Nanobody substitutions against bacterial ribosomal protein bL21

The starting design is a nanobody modelled against the strands and loops of bL21, a protein of the large ribosomal subunit in bacteria.

Target: MYIVFEKDGFQYVADKGDVLKLQKIDVPEGEKIIIDKVLLLKDNDNVEIGKPYIEGVKLEAEVVEHGHDPTIIVYKYKRRKNYRRKKGHRQLYTRVKITNVLREE

Starting nanobody: EVQLVESGGGQVETGGSLRLSCQASGSTSSILIMAWFRQRPGKEREFVATILIRLGETTYGSSVKGRFTISRDNAKSTVYLQMNSLKPEDTAVYYCYAVLRGDGSWGQGTQVTVSS

Structure prediction before any mutation:
């Protein structure tokens, strides 16, 4: 099942059961969250598309882990040029697993 | 407000190719997803393809996968549908659809006719 959703102003593409990195969420590991801004669901040829969000559809996800990415500073190699060293910021994330598509009746 | 105008429809022989365009105007920065749908004679409107405007991710209906390609030119606020290896069953009115922040918008449609 192909899913497009929005969380905290960012768009994500996932299949059901996928584990995704989202921006940090203050919810403990093993606990569940609800994603309520679903833009598109595609199950084979059955497609639902929102205006912008599909009414009555939410995702259930489980918090798998919290962490931070190392910041990658890419120096362009140019001999005898002065490159300013950029100070990296750690980007906080929460990995979630998409467990269910929830539908309101 | 966003207005969508489709173009590029017409008549083509089986095995031929066409390229459809969907040009958006108005508040185009609000567009999240662009999609193509089609309505074949006597059938309900069906999904053809989508493209996510920011991410560039695409997906296709099973009947067109491998033959049709959706693409975008964000500078022109235009989305394209390249249709190759056309079949008589691809004969339909093709509609552009935009998912906007706050609403959805349809184009007026463009006719594609594939002759034997």
């Amino acid at each position: 099942m192909y899913i497009v959703f929005e969380k905290d102003g960012f768009q994500y593409v996932a299949d059901k059961g996928d584990v995704l990195k989202l921006q940090k969420i203050d919810v403990p590991e093993g606990e569940k969250i609800i994603i309520d801004k679903v833009l598109l669901l595609k199950d084979n040829d059955n497609v639902e598309i929102g205006k912008p969000y599909i009414e009555g559809v939410k995702l259930e996800a489980e918090v798998v882990e919290h962490g931070h990415d190392p910041t990658i500073i890419v120096y362009k190699y140019k001999r005898r040029k002065n490159y300013r060293r950029k100070k990296g910021h750690r980007q906080l994330y929460t990995r979630v697993k998409i467990t269910n598509v929830l539908r309101e009746e | 407000e966003v207005q969508l105008v489709e173009s590029g429809g017409g008549q083509v022989e089986t095995g031929g190719s066409l390229r459809l365009s969907c040009q958006a105007s108005g508040s185009t920065s609000s567009i999240l997803i662009m999609a193509w749908f089609r309505q074949r004679p006597g059938k309900e409107r069906e999904f053809v393809a989508t493209i996510l405007i920011r991410l560039g991710e695409t997906t296709y209906g099973s009947s067109v996968k491998g033959r049709f390609t959706i693409s975008r030119d964000n500078a022109k606020s235009t989305v394209y549908l390249q249709m190759n290896s056309l079949k008589p069953e691809d004969t339909a009115v093709y509609y552009c659809y935009a998912v906007l922040r706050g609403d959805g918008s349809w184009g007026q449609g463009t006719q594609v006719t594939v002759s034997s």

Residues are numbered sequentially along each chain, without an antibody numbering scheme. All structures and binding effects here are a model's predictions, and none has been measured.

The nanobody's I33 (CDR1) rests on target L39. In CDR2, L52 meets target V4, L55 meets Q11, E57 meets V13, and T59 lies against Y2 and K42. Framework F37 covers target I49 and F47 covers K42 and V47, while Y60 and S62 hydrogen-bond to K42 and D45, respectively. In CDR3, Y97 and V99 contact the target's I49–P52 stretch, and R101 pairs with target E6.

Each candidate is built from and compared with the template, the best design so far. All substitutions are in the nanobody.

1. Q: What does R101K do in CDR3? A: Predicted affinity decreases. Arginine forms a salt bridge with target E6, whereas lysine only grazes target P52. The charge is the same, so arginine's longer reach and broad guanidinium group probably matter.

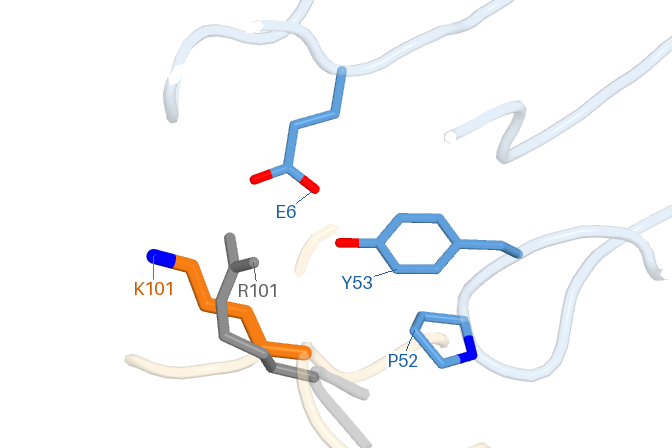
R101K is shown near target E6, P52 and Y53, with the old side chain gray, the new one orange and target residues blue. Throughout, dashed lines are the polar contacts of just the one model drawn; some don't hold up in repeat predictions, and the text doesn't count them.

2. Q: How does L32V in CDR1 fare? A: It is predicted to bind far worse. Leucine lightly touches target Q11, L39 and P52, and with valine the model finds no reliable placement. The shorter, β-branched side chain may fit this spot poorly or disturb the loop.

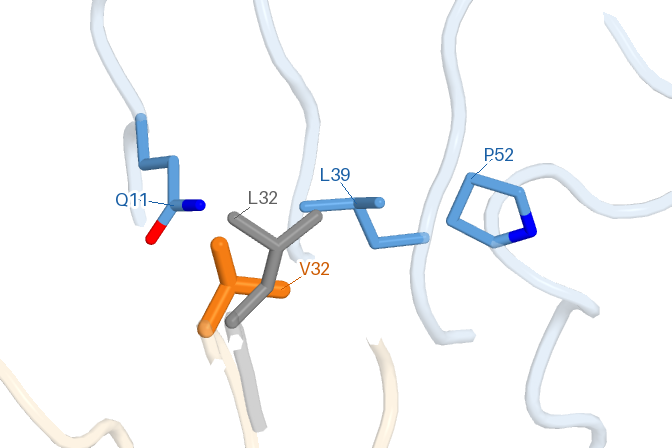
L32V is shown with target Q11, L39 and P52.

3. Q: What follows from D103V in CDR3? A: The modelled interface deteriorates sharply, leaving the binding position uncertain. Aspartate only brushes target K51 and P52. Attraction to the lysine may help, but these faint contacts do not explain so large a loss.

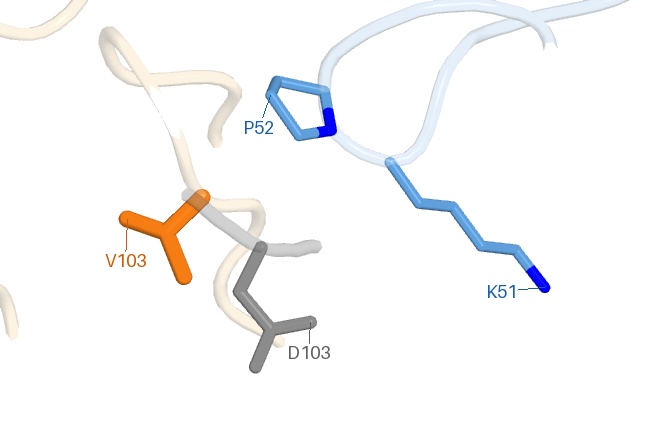
D103V is shown beside target K51 and P52.

4. Q: What is the effect of Y97L in CDR3? A: It is expected to reduce affinity greatly, and no convincing complex emerges. Tyrosine lies against target I49 and hydrogen-bonds to the backbone of G50. Leucine lacks both ring and hydroxyl, so hydrophobicity alone seems insufficient.

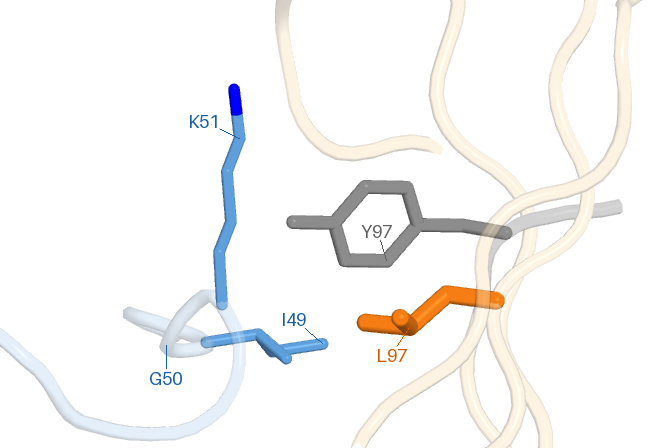
Y97L is shown with target I49, G50 and K51.

5. Q: How do V99I, D103S and G104E act together in CDR3? A: They are predicted to destabilize the complex severely. In the template, V99 sits against target I49 and P52, and the other two skim K51. The candidate cannot be placed reliably, and the substitutions' effects cannot be separated.

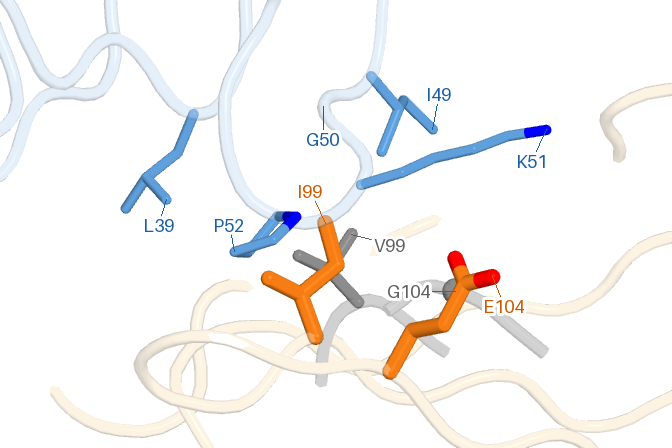
V99I and G104E are shown near target L39 and I49 through P52.

6. Q: What about Y97V, L100I and D103Y, also in CDR3? A: Predicted affinity decreases steeply, with no dependable binding arrangement. Valine cannot reproduce tyrosine's hydrogen bond to target G50, echoing candidate 4. However, L100 and D103, both lightly touching target P52, change too, so the cause is not isolated.

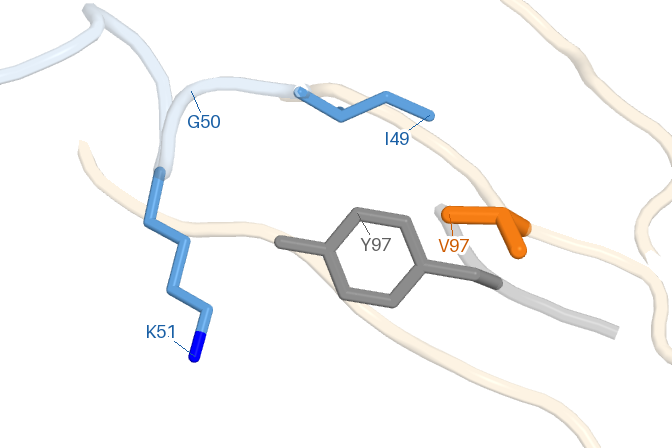
Y97V is shown with target I49, G50 and K51.

7. Q: What happens with E57M in CDR2 plus L100S and G104S in CDR3? A: The modelled interface improves, and this candidate becomes the template. Methionine keeps glutamate's contact with target V13, plausibly as a better partner for a nonpolar side chain. S100 still grazes target P52, while S104 rests against K51, which glycine only brushed. Nanobody L32 also settles onto target L39, though L55 loosens from Q11. The gain belongs to the set as a whole.

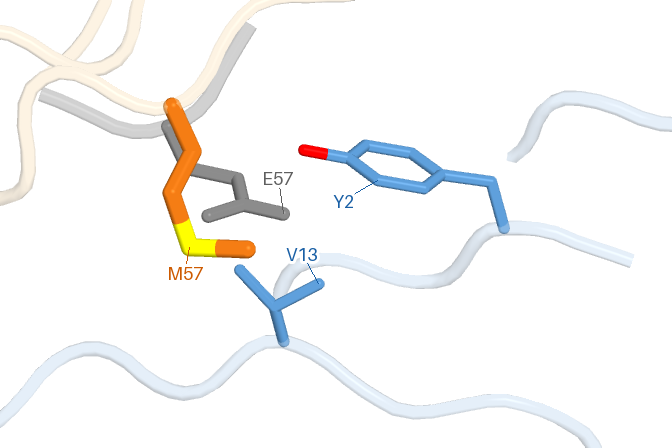
E57M is shown beside target Y2 and V13.

8. Q: What does S104Y do in CDR3? A: The candidate is predicted to bind much worse. Serine fits against target K51, but tyrosine leaves the nanobody without a credible placement. There may be too little room for a ring.

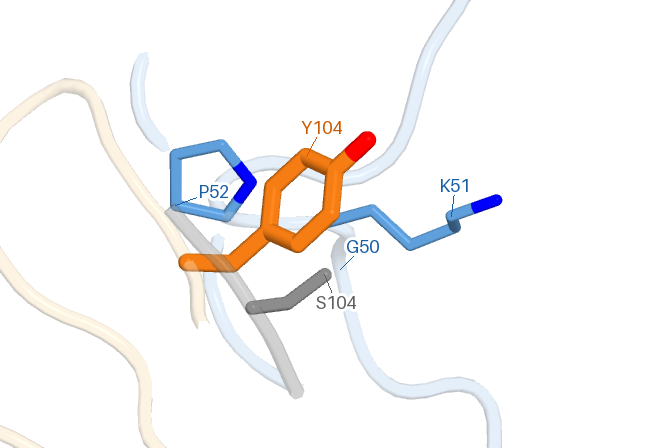
S104Y is shown with target G50, K51 and P52.

9. Q: How does S100E in CDR3 compare? A: It is expected to reduce affinity. Serine and the longer, charged glutamate both make only glancing contact with target P52, so the contacts leave the decline unexplained.

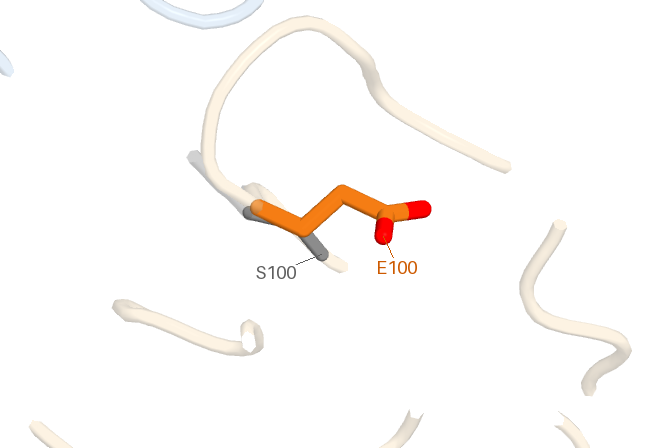
S100E is shown, with no target residue close enough to be drawn.

10. Q: What results from L52S in CDR2? A: Predicted affinity decreases greatly. Leucine nestles against target V4, whereas serine merely skims Y2, Q11 and V13. Nanobody I33 gains contacts with target V4 and L40, and T50 with Y2, but V99 loosens from target I49 and S104 from K51. Removing the hydrophobic bulk seems to shift the fit across the interface.

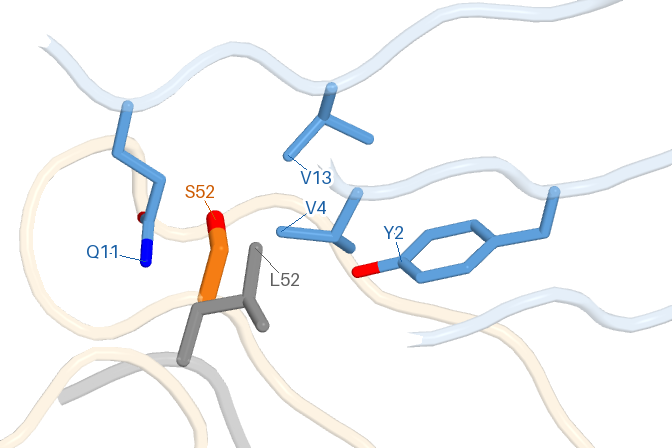
L52S is shown with target Y2, V4, Q11 and V13.

11. Q: What do L32I, T59Y and D103P do across the three CDRs? A: Together they are predicted to destabilize the complex strongly, and its arrangement becomes uncertain. Template L32 lies on target L39, T59 on Y2 and K42, and D103 grazes P52. Altered branching, a bulky ring or a constrained backbone could each contribute.

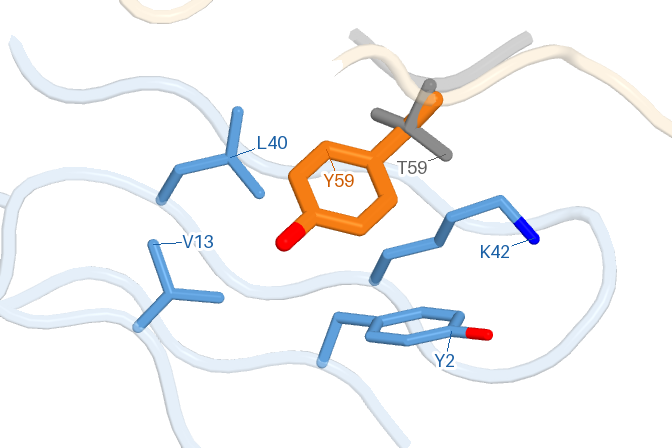
T59Y is shown with target Y2, V13, L40 and K42.

12. Q: How do S100T, G102S and D103Q in CDR3 fare? A: The modelled interface deteriorates. All three positions still brush target P52, and Q103 also skims K51. Nanobody T50 and L55 gain contacts with target L40 and Q11, respectively, while L32 loosens from target L39 and V99 from I49. That exchange may be unfavorable, though no single substitution can be blamed.

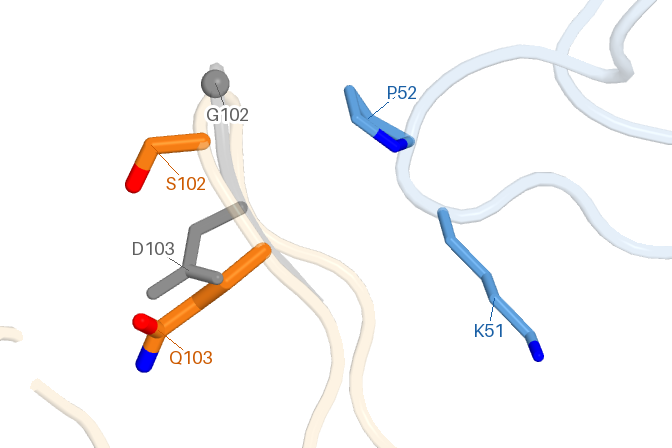
G102S and D103Q are shown near target K51 and P52.

13. Q: What follows from T50Y and L52E in CDR2 with G102D in CDR3? A: The candidate is predicted to bind far worse and has no reliable placement. Template T50 lightly touches target L40 and I49, L52 covers V4, and G102 grazes P52. A charge facing nonpolar V4 is a plausible cause, but the other substitutions may contribute.

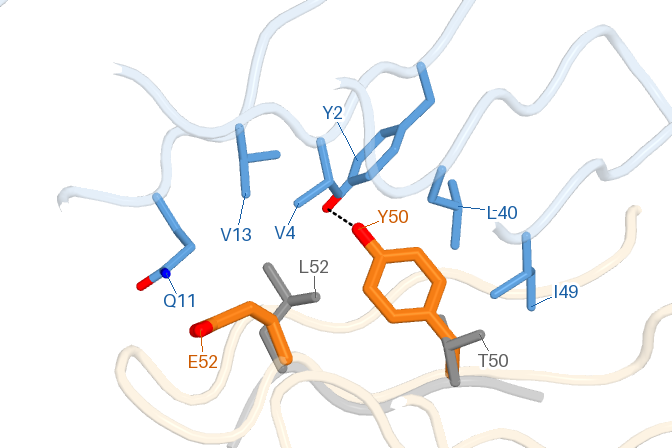
T50Y and L52E are shown with target Y2, V4, Q11, V13, L40 and I49.

14. Q: What is the effect of G102P in CDR3? A: It is predicted to stabilize the complex and is carried into the template. Glycine brushes target P52, and proline brushes both K51 and P52. Neighboring nanobody R101 gains a hydrogen bond to target Y53, suggesting that the stiffer backbone helps position the arginine.

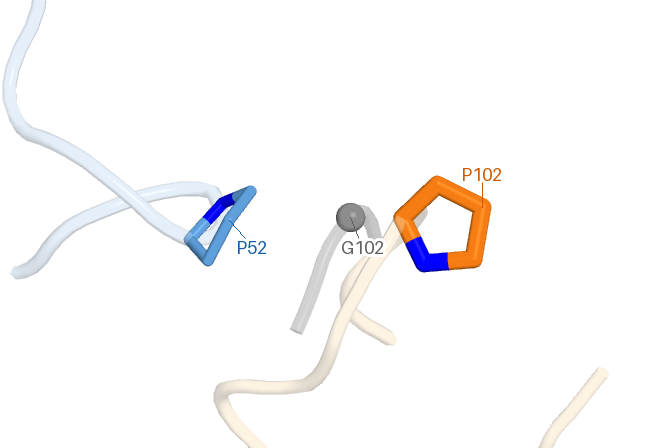
G102P is shown beside target P52.

15. Q: What about L32V, L52D and S100D, one in each CDR? A: Predicted affinity decreases sharply, and no trustworthy complex forms. Template L32 and L52 cover target L39 and V4, while S100 skims P52. The result agrees with candidates 2 and 10, where each leucine was replaced alone, but the shares here are unknown.

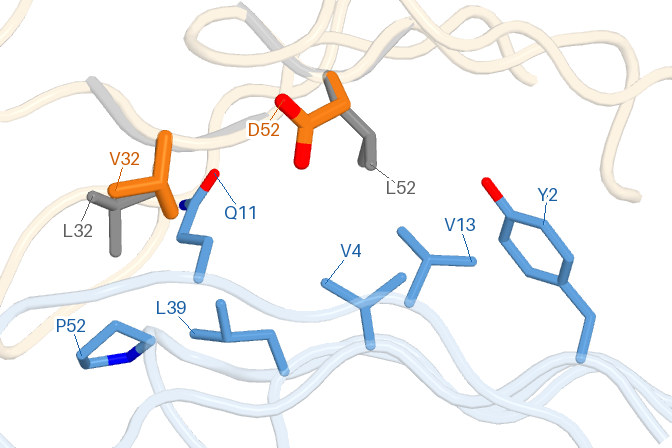
L52D and L32V are shown laid onto the earlier design's pose, near target Y2, V4, Q11, V13, L39 and P52.

16. Q: What does R54S do in CDR2? A: It is expected to enhance affinity, so it joins the template. Arginine only grazes target G9 and Q11, whereas serine hydrogen-bonds to Q11. Nanobody I33 also gains contact with target V4, and L52 with Q11. The small polar side chain may let these loops sit closer.

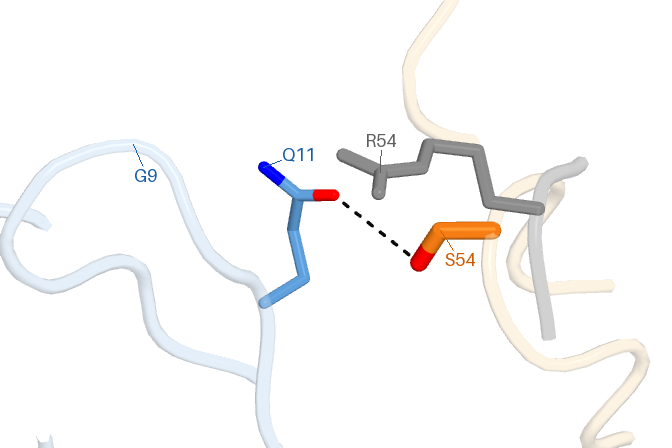
R54S is shown with target G9 and Q11.

17. Q: How do I33V in CDR1 and T50I and L55I in CDR2 compare? A: The modelled interface deteriorates severely, with no dependable placement. Template I33 spans target V4 and L39, while T50 brushes L40 and L55 brushes Q11 and V13. Valine may be too short to span that gap, but it is not tested alone.

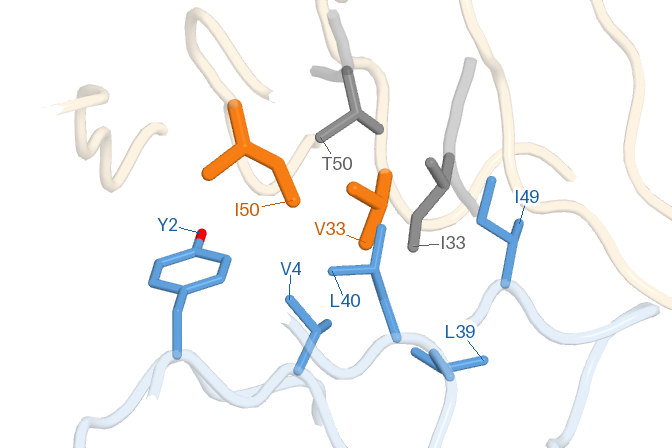
I33V and T50I are shown with target Y2, V4, L39, L40 and I49.

The best design is candidate 16, carrying R54S, E57M, L100S, G102P and G104S. It is predicted to bind far better than the start, and its interface is modelled with confidence.

Final nanobody: EVQLVESGGGQVETGGSLRLSCQASGSTSSILIMAWFRQRPGKEREFVATILISLGMTTYGSSVKGRFTISRDNAKSTVYLQMNSLKPEDTAVYYCYAVSRPDSSWGQGTQVTVSS

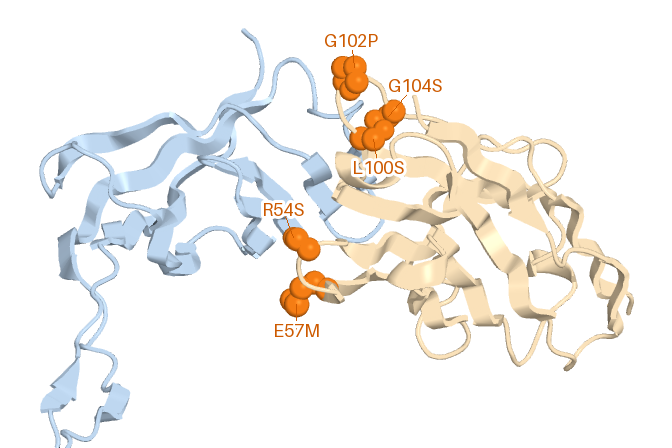
The final complex is shown with the target pale blue, the nanobody pale orange and side chains that differ from the start as orange spheres.

For this target, the predictions favor hydrophobic cover for its strands, with leucine at nanobody positions 32 and 52 against target L39 and V4. They also favor tyrosine at 97 for target I49 and G50, arginine at 101 for E6 and Y53, and serine at 54 for Q11. In CDR3, proline at 102 and serine rather than tyrosine at 104 suit the target's K51–P52 loop.

Nanobody I33, M57, T59 and V99 add packing, while framework F37, F47, Y60 and S62 contact the target between K42 and I49, though none of these is tested alone. The predictions argue against a polar residue at 52, valine at 32 or 103, an aliphatic residue at 97, glutamate at 100 and lysine at 101. Even conservative substitutions and lightly touching positions can carry a large predicted cost.